# A minibinder against a Patiencevirus minor tail protein

The starting design is a 92-residue minibinder that lays its β-sheet against the strands of a minor tail protein from Patiencevirus patience, possibly a single domain of that protein.

Target sequence: MNDEKPEKEIEKETDQTVPPVQEIANIPVVFIHYGFGELQITTAMPQIPAVNESVSFDSDDIPTGRVFGVSWVYQRKTQQWHAEVHIR

Starting design: SNESALEAYKSFAAELKKSVPDAEEYQTSGEEESIFFLAEKKNKTLVLRYNPEEKVFVIFVFDRNNPGAEPTADSEASEEEMQKILEEFLNQ

Predicted structure:
Amino acid sequence: MNDEKPEKEIEKETDQTVPPVQEIANIPVVFIHYGFGELQITTAMPQIPAVNESVSFDSDDIPTGRVFGVSWVYQRKTQQWHAEVHIR
Amino acid sequence: SNESALEAYKSFAAELKKSVPDAEEYQTSGEEESIFFLAEKKNKTLVLRYNPEEKVFVIFVFDRNNPGAEPTADSEASEEEMQKILEEFLNQ
Repeated sequence: MNDEKPEKEIEKETDQTVPPVQEIANIPVVFIHYGFGELQITTAMPQIPAVNESVSFDSDDIPTGRVFGVSWVYQRKTQQWHAEVHIR
Repeated sequence: SNESALEAYKSFAAELKKSVPDAEEYQTSGEEESIFFLAEKKNKTLVLRYNPEEKVFVIFVFDRNNPGAEPTADSEASEEEMQKILEEFLNQ
């Protein structure tokens, strides 16, 4: 319900005509897809997929993968963390 | 040094390939040059990652039956700890 409401976070007086495209995705995620020739898929998600969950990308070119591991990476260059989600 | 991390990665990958013939190297496309090496044995998957930009080599072991409880180490911590992780994976 609240997640479908137009944003209030931009500024207190934000424009309410824009529906959220999705939940605010706060966690930077890099999927390492070992069943796919172009290994890295970069996105942001509201939470990390758990081990053994399936991940689909709605793409004819990217097969569904199953999570087998999650590692966290700190990039000193950007001073940011991201999750590496290992799937195949 | 960066040469040290890369050489350690290569040494670990070579040792893995001898024991796990199905082990494979994967290189990301695009601008990032990180290299991943994947070896699977029993219920565990070992991943080596070499990041040439940060000059870090990391080893991860993921256990299908115990998610989140497996050891990791990187080349900044201790090569002896990384070697121990590798040995335990290979000798299970």

The binder's Tyr26, Phe36, Leu38 and Phe62 cover a surface that includes target Ile32, Tyr34, Leu39, Phe68 and His86. Salt bridges join binder Glu40, Arg49, Glu53 and Glu76 to target Arg88, Glu84, Lys77 and Arg76, respectively.

All structures and binding changes here come from computation, with no measurement to confirm them. Each mutant is built on and compared with the template, the best design so far. Mutations always name binder residues.

## The loops and the fourth strand

The first mutant is p.Gln27Thr + p.Glu32Tyr + p.Val58Arg + p.Arg64Gln. Gln27, Glu32 and Arg64 only graze target Leu39, Gln40 and Asn52, respectively, and Val58 has no lasting contact. Predicted affinity increases, making this the template. Tyr32 lies against target Val30 and Gln40 and hydrogen-bonds to target His82 and Glu84, while Arg58 bonds to the backbone of target Trp72. Either could contribute, since both add substantial contact where there was little.

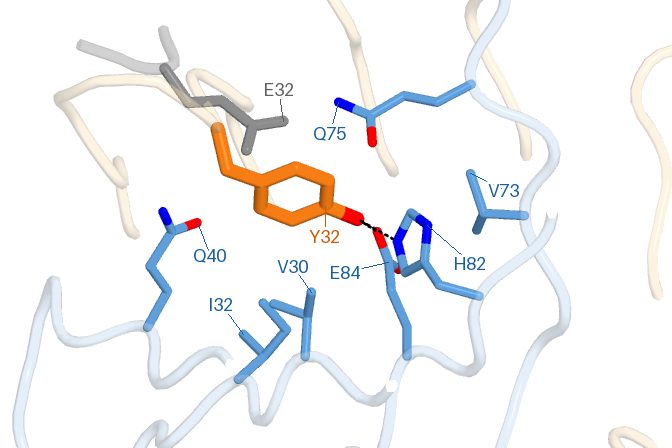
p.Glu32Tyr near target Val30, Gln40, His82 and Glu84, with the old side chain gray, the new one orange and target residues blue. In every panel, a dashed line is a polar contact in that particular model; the text follows the consensus of the predictions, so the two can differ.

In p.Glu54Thr + p.Phe62Asp, Glu54 starts out hydrogen-bonded to the backbone of target Arg76, and Phe62 covers target Phe68, Gly69, Val70 and His86. The mutant is predicted to bind much worse, and no reliable binding mode emerges. Putting a carboxylate against that largely nonpolar patch is the likelier cause.

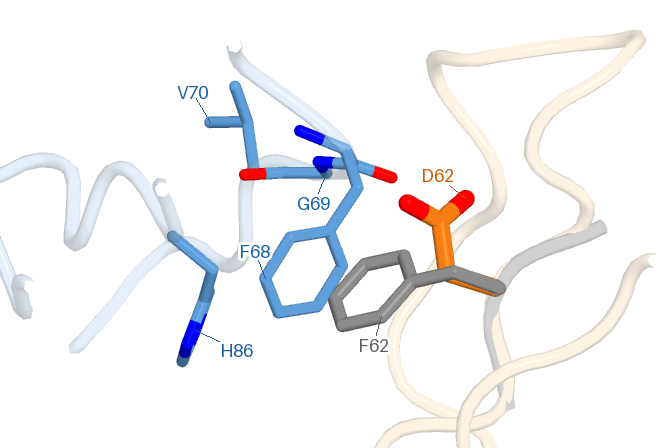
p.Phe62Asp, superposed, with target Phe68, Gly69, Val70 and His86.

Next, p.Thr28Ser + p.Phe60Met changes residues that rest on target Gln40 and Ser71, respectively. The pair is expected to enhance affinity and is carried forward. Ser28 meets target Leu39 and hydrogen-bonds to target Gln40, whereas Met60 makes only light contacts. The new bond may explain the gain, though neither mutation is tested alone.

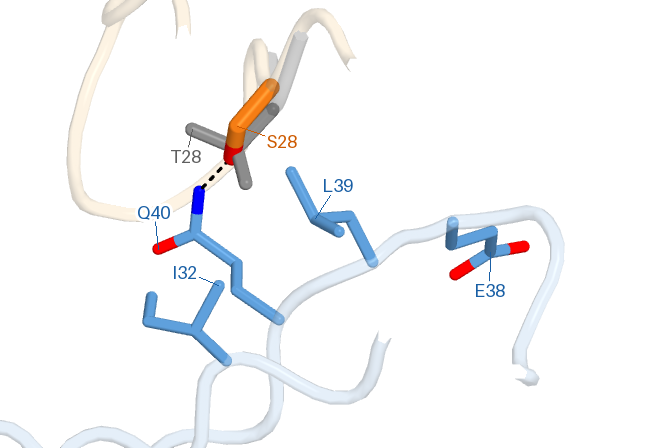
p.Thr28Ser beside target Leu39 and Gln40.

## The central sheet and its borders

The mutant p.Tyr26Trp + p.Phe36Val + p.Thr45Asn + p.Val47Thr spans three strands. Tyr26 contacts target Tyr34 and Leu39, and Phe36 contacts target Ile32, Leu39, Glu84 and His86. Thr45 rests on target Phe68, which Val47 brushes. Predicted affinity decreases sharply. The binder shifts, Val36 meets target Tyr34 and Glu38 instead, and Tyr32 loses several contacts. Valine may be too short to fill the space the ring occupied.

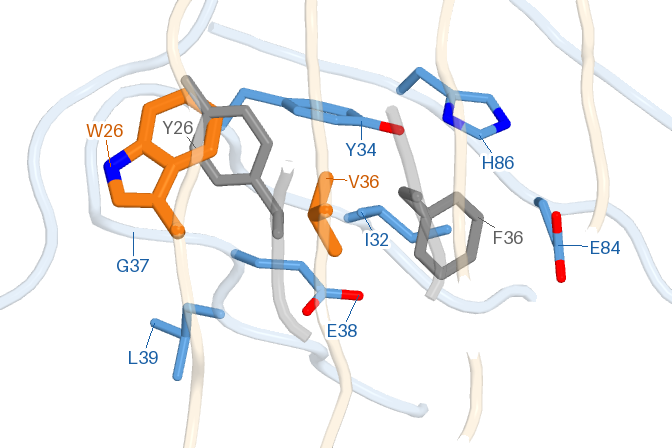
p.Phe36Val + p.Tyr26Trp among target Ile32, Tyr34, Leu39 and His86.

Before p.Glu31Gln + p.Arg58Lys, the backbone of Glu31 bonds to target Gln40, and Arg58 bonds to the backbone of target Trp72. The change is predicted to be harmless but no improvement, so the template stays. Both bonds survive, probably because one uses the binder's main chain and lysine can donate the other.

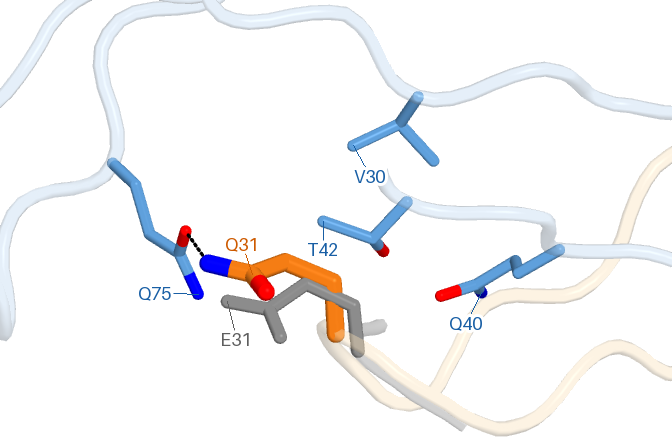
p.Glu31Gln beside target Val30 and Gln40.

In p.Ser29His + p.Leu38Glu + p.Arg49His + p.Glu54Gln, the original Ser29 skims target Gln40, Leu38 contacts target Tyr34 and Phe68, Arg49 pairs with target Glu84, and Glu54 leans on target Arg76. This set is expected to reduce affinity greatly. The binder docks differently, with its Glu38 paired to target Arg88 and His49 against target Tyr34. The new salt bridge apparently cannot repay the lost hydrophobic contact and original ion pair.

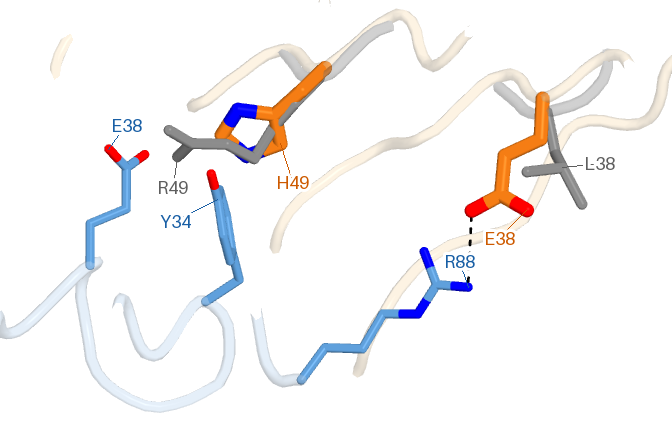
p.Leu38Glu + p.Arg49His, superposed, with target Tyr34, Glu38 and Arg88.

The pair p.Phe36Ile + p.Gln64His replaces the central ring over target Ile32 and Leu39, and a loop residue that grazes target Val51, Asn52 and Phe68. It is predicted to be very harmful, and the complex cannot be modelled with confidence. Since Gln64 is peripheral, this suggests that hydrophobicity alone is insufficient at position 36.

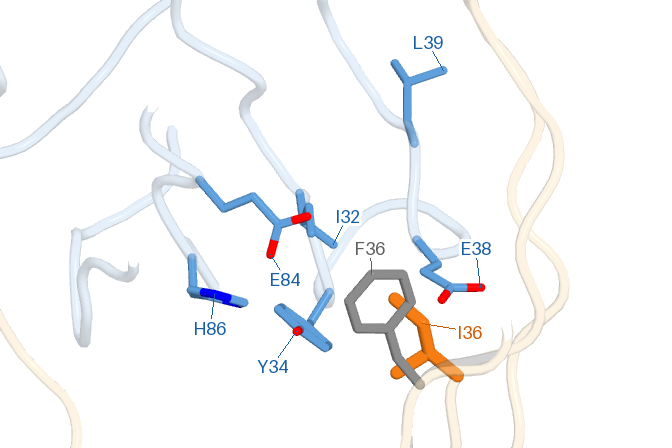
p.Phe36Ile with target Ile32, Leu39, Glu84 and His86.

With p.Phe36Val + p.Arg49Lys, both original residues contact target Glu84, Arg49 through a salt bridge. Predicted affinity falls steeply. In a shifted pose, Lys49 pairs with target Glu38, Val36 hardly reaches the target, and Tyr32 loses its bond to target Glu84. Keeping the positive charge does not preserve the arrangement, perhaps because the ring helps hold it in register.

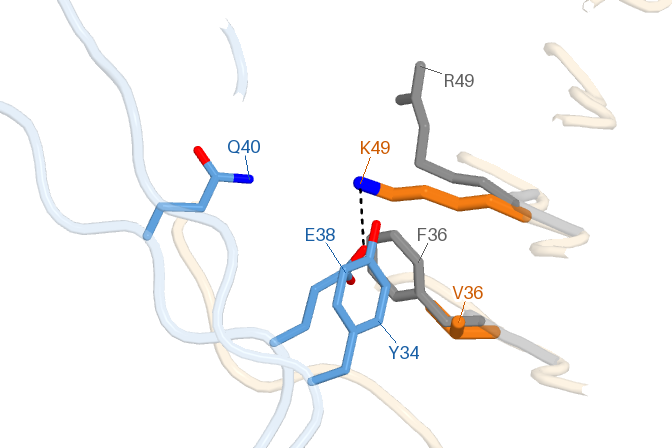
p.Phe36Val + p.Arg49Lys, superposed, with target Tyr34 and Glu38.

The mutant p.Glu31Lys + p.Phe36Ile + p.Glu54Asp + p.Arg58His alters the same ring and the residues contacting target Gln40, Arg76 and Trp72. It is predicted to diminish binding severely. The binder slides, Ile36 meets target Tyr34, and Asp54 and His58 make no lasting contact. Loss of the ring is again a plausible cause, though not an isolated one.

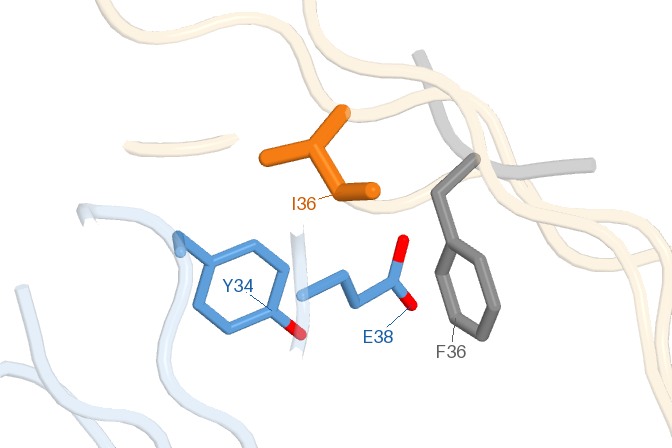
p.Phe36Ile, superposed, with target Tyr34 and Glu38.

In p.Phe36Tyr + p.Asn43Ser, Phe36 again starts against target Ile32, Leu39, Glu84 and His86, while loop residue Asn43 lies clear of the target. This mutant is predicted to bind better and becomes the template. Tyr36 keeps those contacts, adds target Tyr34 and hydrogen-bonds to target Glu84. Ser43 makes no contact, so the likely benefit is a ring whose hydroxyl reaches the carboxylate.

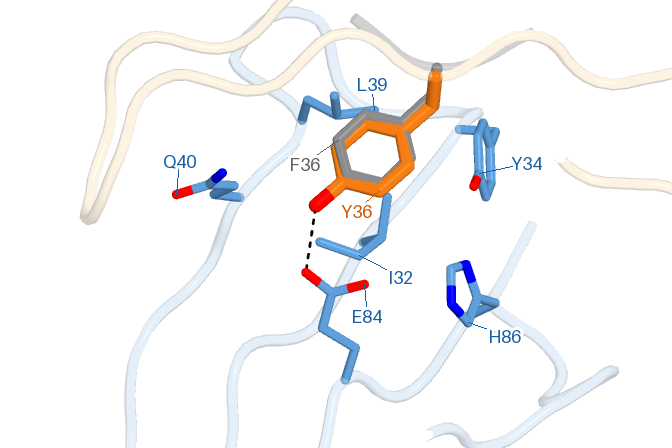
p.Phe36Tyr among target Ile32, Tyr34, Leu39, Glu84 and His86.

## The rim near target Gln40 and Lys77

The pair p.Glu31Lys + p.Asn51Arg changes Glu31, which contacts target Val30 and Gln40, and Asn51, which has no steady partner. It is expected to reduce affinity substantially. Yet Lys31 bonds to target Gln75, and Arg51 pairs with target Glu84. Tyr26 and Ser28 do leave target Leu39, but the contacts do not clearly explain so large a loss.

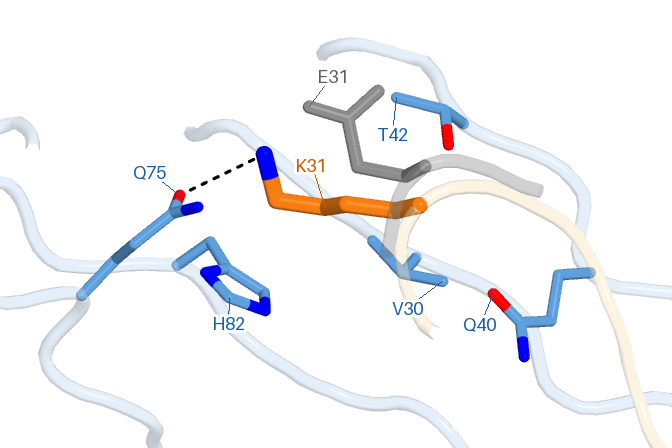
p.Glu31Lys near target Val30, Gln40, Gln75 and His82.

Among the residues changed by p.Thr27Gln + p.Tyr32Lys + p.Asn51Asp + p.Glu53Asp, Thr27 grazes target Leu39 and Asn51 is free. Tyr32 bonds to target Gln40, His82 and Glu84, and Glu53 pairs with target Lys77. The mutant is predicted to bind far worse. Lys32 only brushes target Gln75, and the shorter Asp53 loses the salt bridge, so two attachment points probably weaken together.

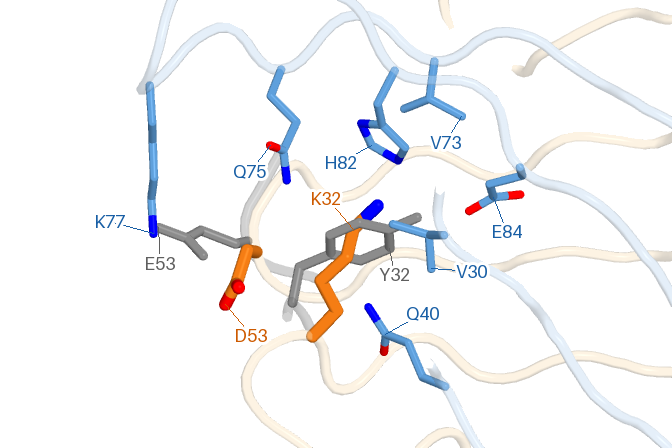
p.Tyr32Lys + p.Glu53Asp with target Gln75, Lys77, His82 and Glu84.

In p.Glu54Asp + p.Ala73Ile, Glu54 initially bonds to the backbone of target Arg76, and Ala73 is outside the interface. Predicted affinity is essentially unchanged, and the template is retained. Asp54 keeps only a faint contact and Ser28 loses its bond to target Gln40, suggesting that neither hydrogen bond is essential.

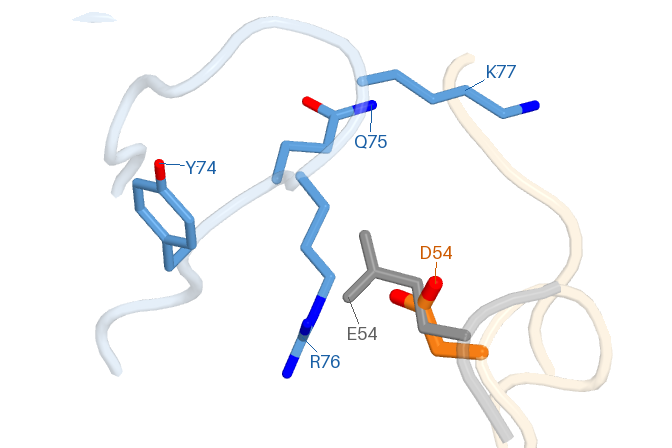
p.Glu54Asp beside target Arg76 and Lys77.

The mutant p.Glu53Leu + p.Glu54Gln neutralizes the neighboring glutamates that contact target Lys77 and Arg76. It is predicted to be strongly harmful. Leu53 has no partner, Gln54 bonds to the backbone of target Tyr74, and contacts with target Leu39 loosen. This basic loop probably favors negative charge opposite it.

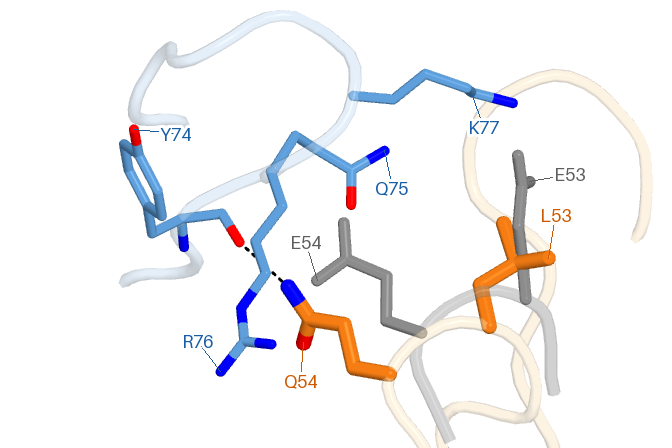
p.Glu53Leu + p.Glu54Gln near target Tyr74, Arg76 and Lys77.

## The first and third strands

Before p.Val47Trp + p.Arg49Asn, Val47 lightly touches target Tyr34, Phe68 and His86, while Arg49 lies along target Val73 and pairs with target Glu84. Predicted affinity decreases greatly. Trp47 bonds to target Tyr34 and rests on target His86, but Asn49 reaches nothing. The lost salt bridge, crowding by tryptophan, or both may be responsible.

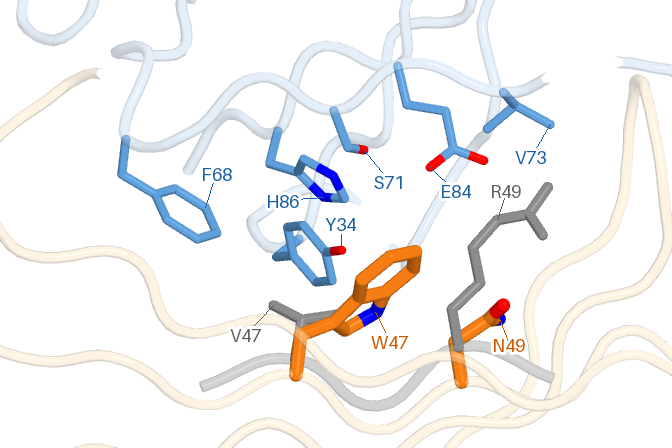
p.Val47Trp + p.Arg49Asn with target Tyr34, Val73, Glu84 and His86.

In p.Tyr26Arg + p.Ser28Tyr + p.Thr45Ile + p.Glu54Ile, Tyr26 and Ser28 start against target Leu39, Thr45 against target Phe68, and Glu54 against target Arg76. The combination is predicted to diminish binding markedly. The binder moves, Arg26 pairs with target Glu38, and Tyr28 meets target Ile32, Glu38 and Gln40. The remodelled first strand may displace the adjoining loop, which leaves target Val30.

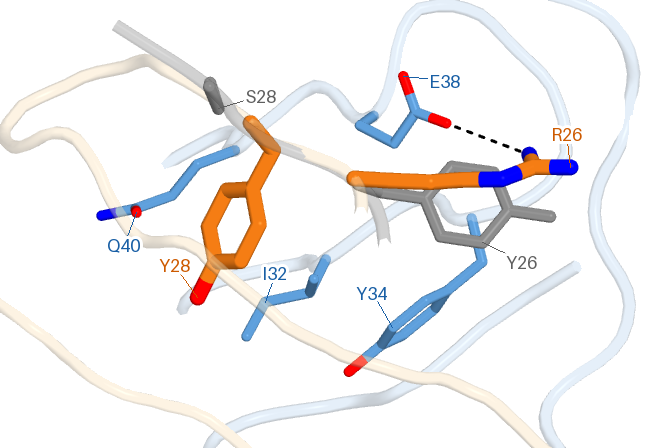
p.Ser28Tyr + p.Tyr26Arg, superposed, with target Ile32, Glu38 and Gln40.

The mutant p.Tyr26Ala + p.Tyr32Ile + p.Tyr36Asp + p.Arg58Thr replaces tyrosines contacting target Tyr34, His82 and Glu84, among others, and the arginine bonded to target Trp72. It is predicted to bind much worse. In the shifted complex, Ile32 of the binder keeps only its backbone bond to target Gln40, Thr58 is unengaged, and Asp36 approaches the like charge of target Glu38. Lost aromatic surface and repulsion probably both contribute.

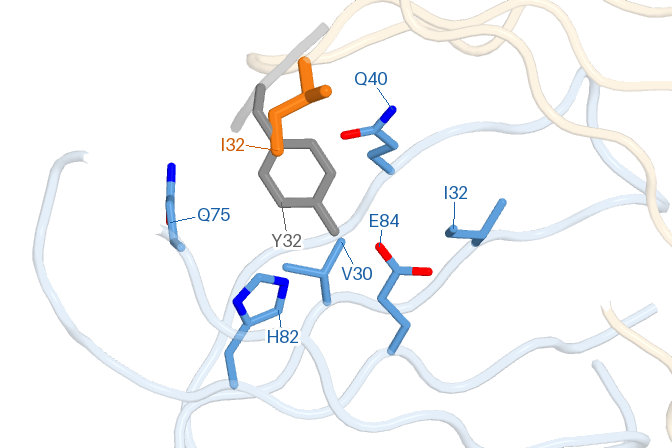
p.Tyr32Ile with target Val30, Gln40, His82 and Glu84.

## What the target asks of a binder

The best design carries p.Gln27Thr + p.Thr28Ser + p.Glu32Tyr + p.Phe36Tyr + p.Asn43Ser + p.Val58Arg + p.Phe60Met + p.Arg64Gln. It is predicted to bind far better than the start, through a confidently modelled interface.

Final design: SNESALEAYKSFAAELKKSVPDAEEYTSSGEYESIYFLAEKKSKTLVLRYNPEEKVFRIMVFDQNNPGAEPTADSEASEEEMQKILEEFLNQ

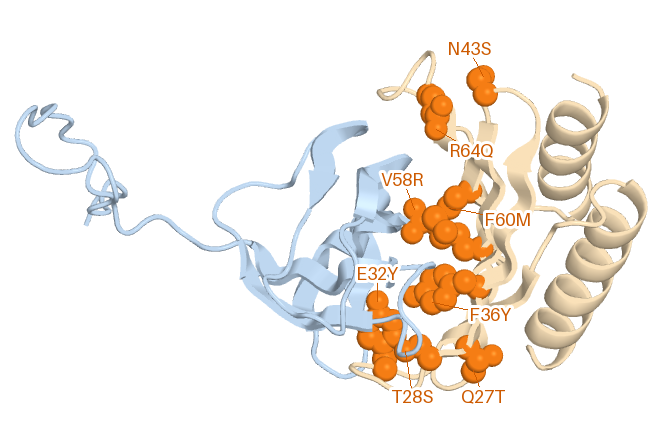
The final complex, with the target pale blue, the binder pale orange and side chains that differ from the start as orange spheres.

The predictions favor an aromatic center, with tyrosines at binder positions 32 and 36 providing both flat surfaces and hydrogen bonds to target Glu84. Binder Tyr26, Leu38 and Phe62 cover the surface around target Tyr34, Leu39 and Phe68. At the edges, the predictions favor a small hydroxyl side chain at binder position 28 and a long basic one at 58. They also favor arginine at 49 opposite target Glu84, and glutamate at 53 opposite target Lys77, with either acid tolerated at 54.

Because mutations come in groups, these individual preferences are inferences. The predictions argue against removing the ring at binder position 36, charging the hydrophobic positions, shortening the salt-bridging side chains at 49 and 53, and trading established packing for new ion pairs.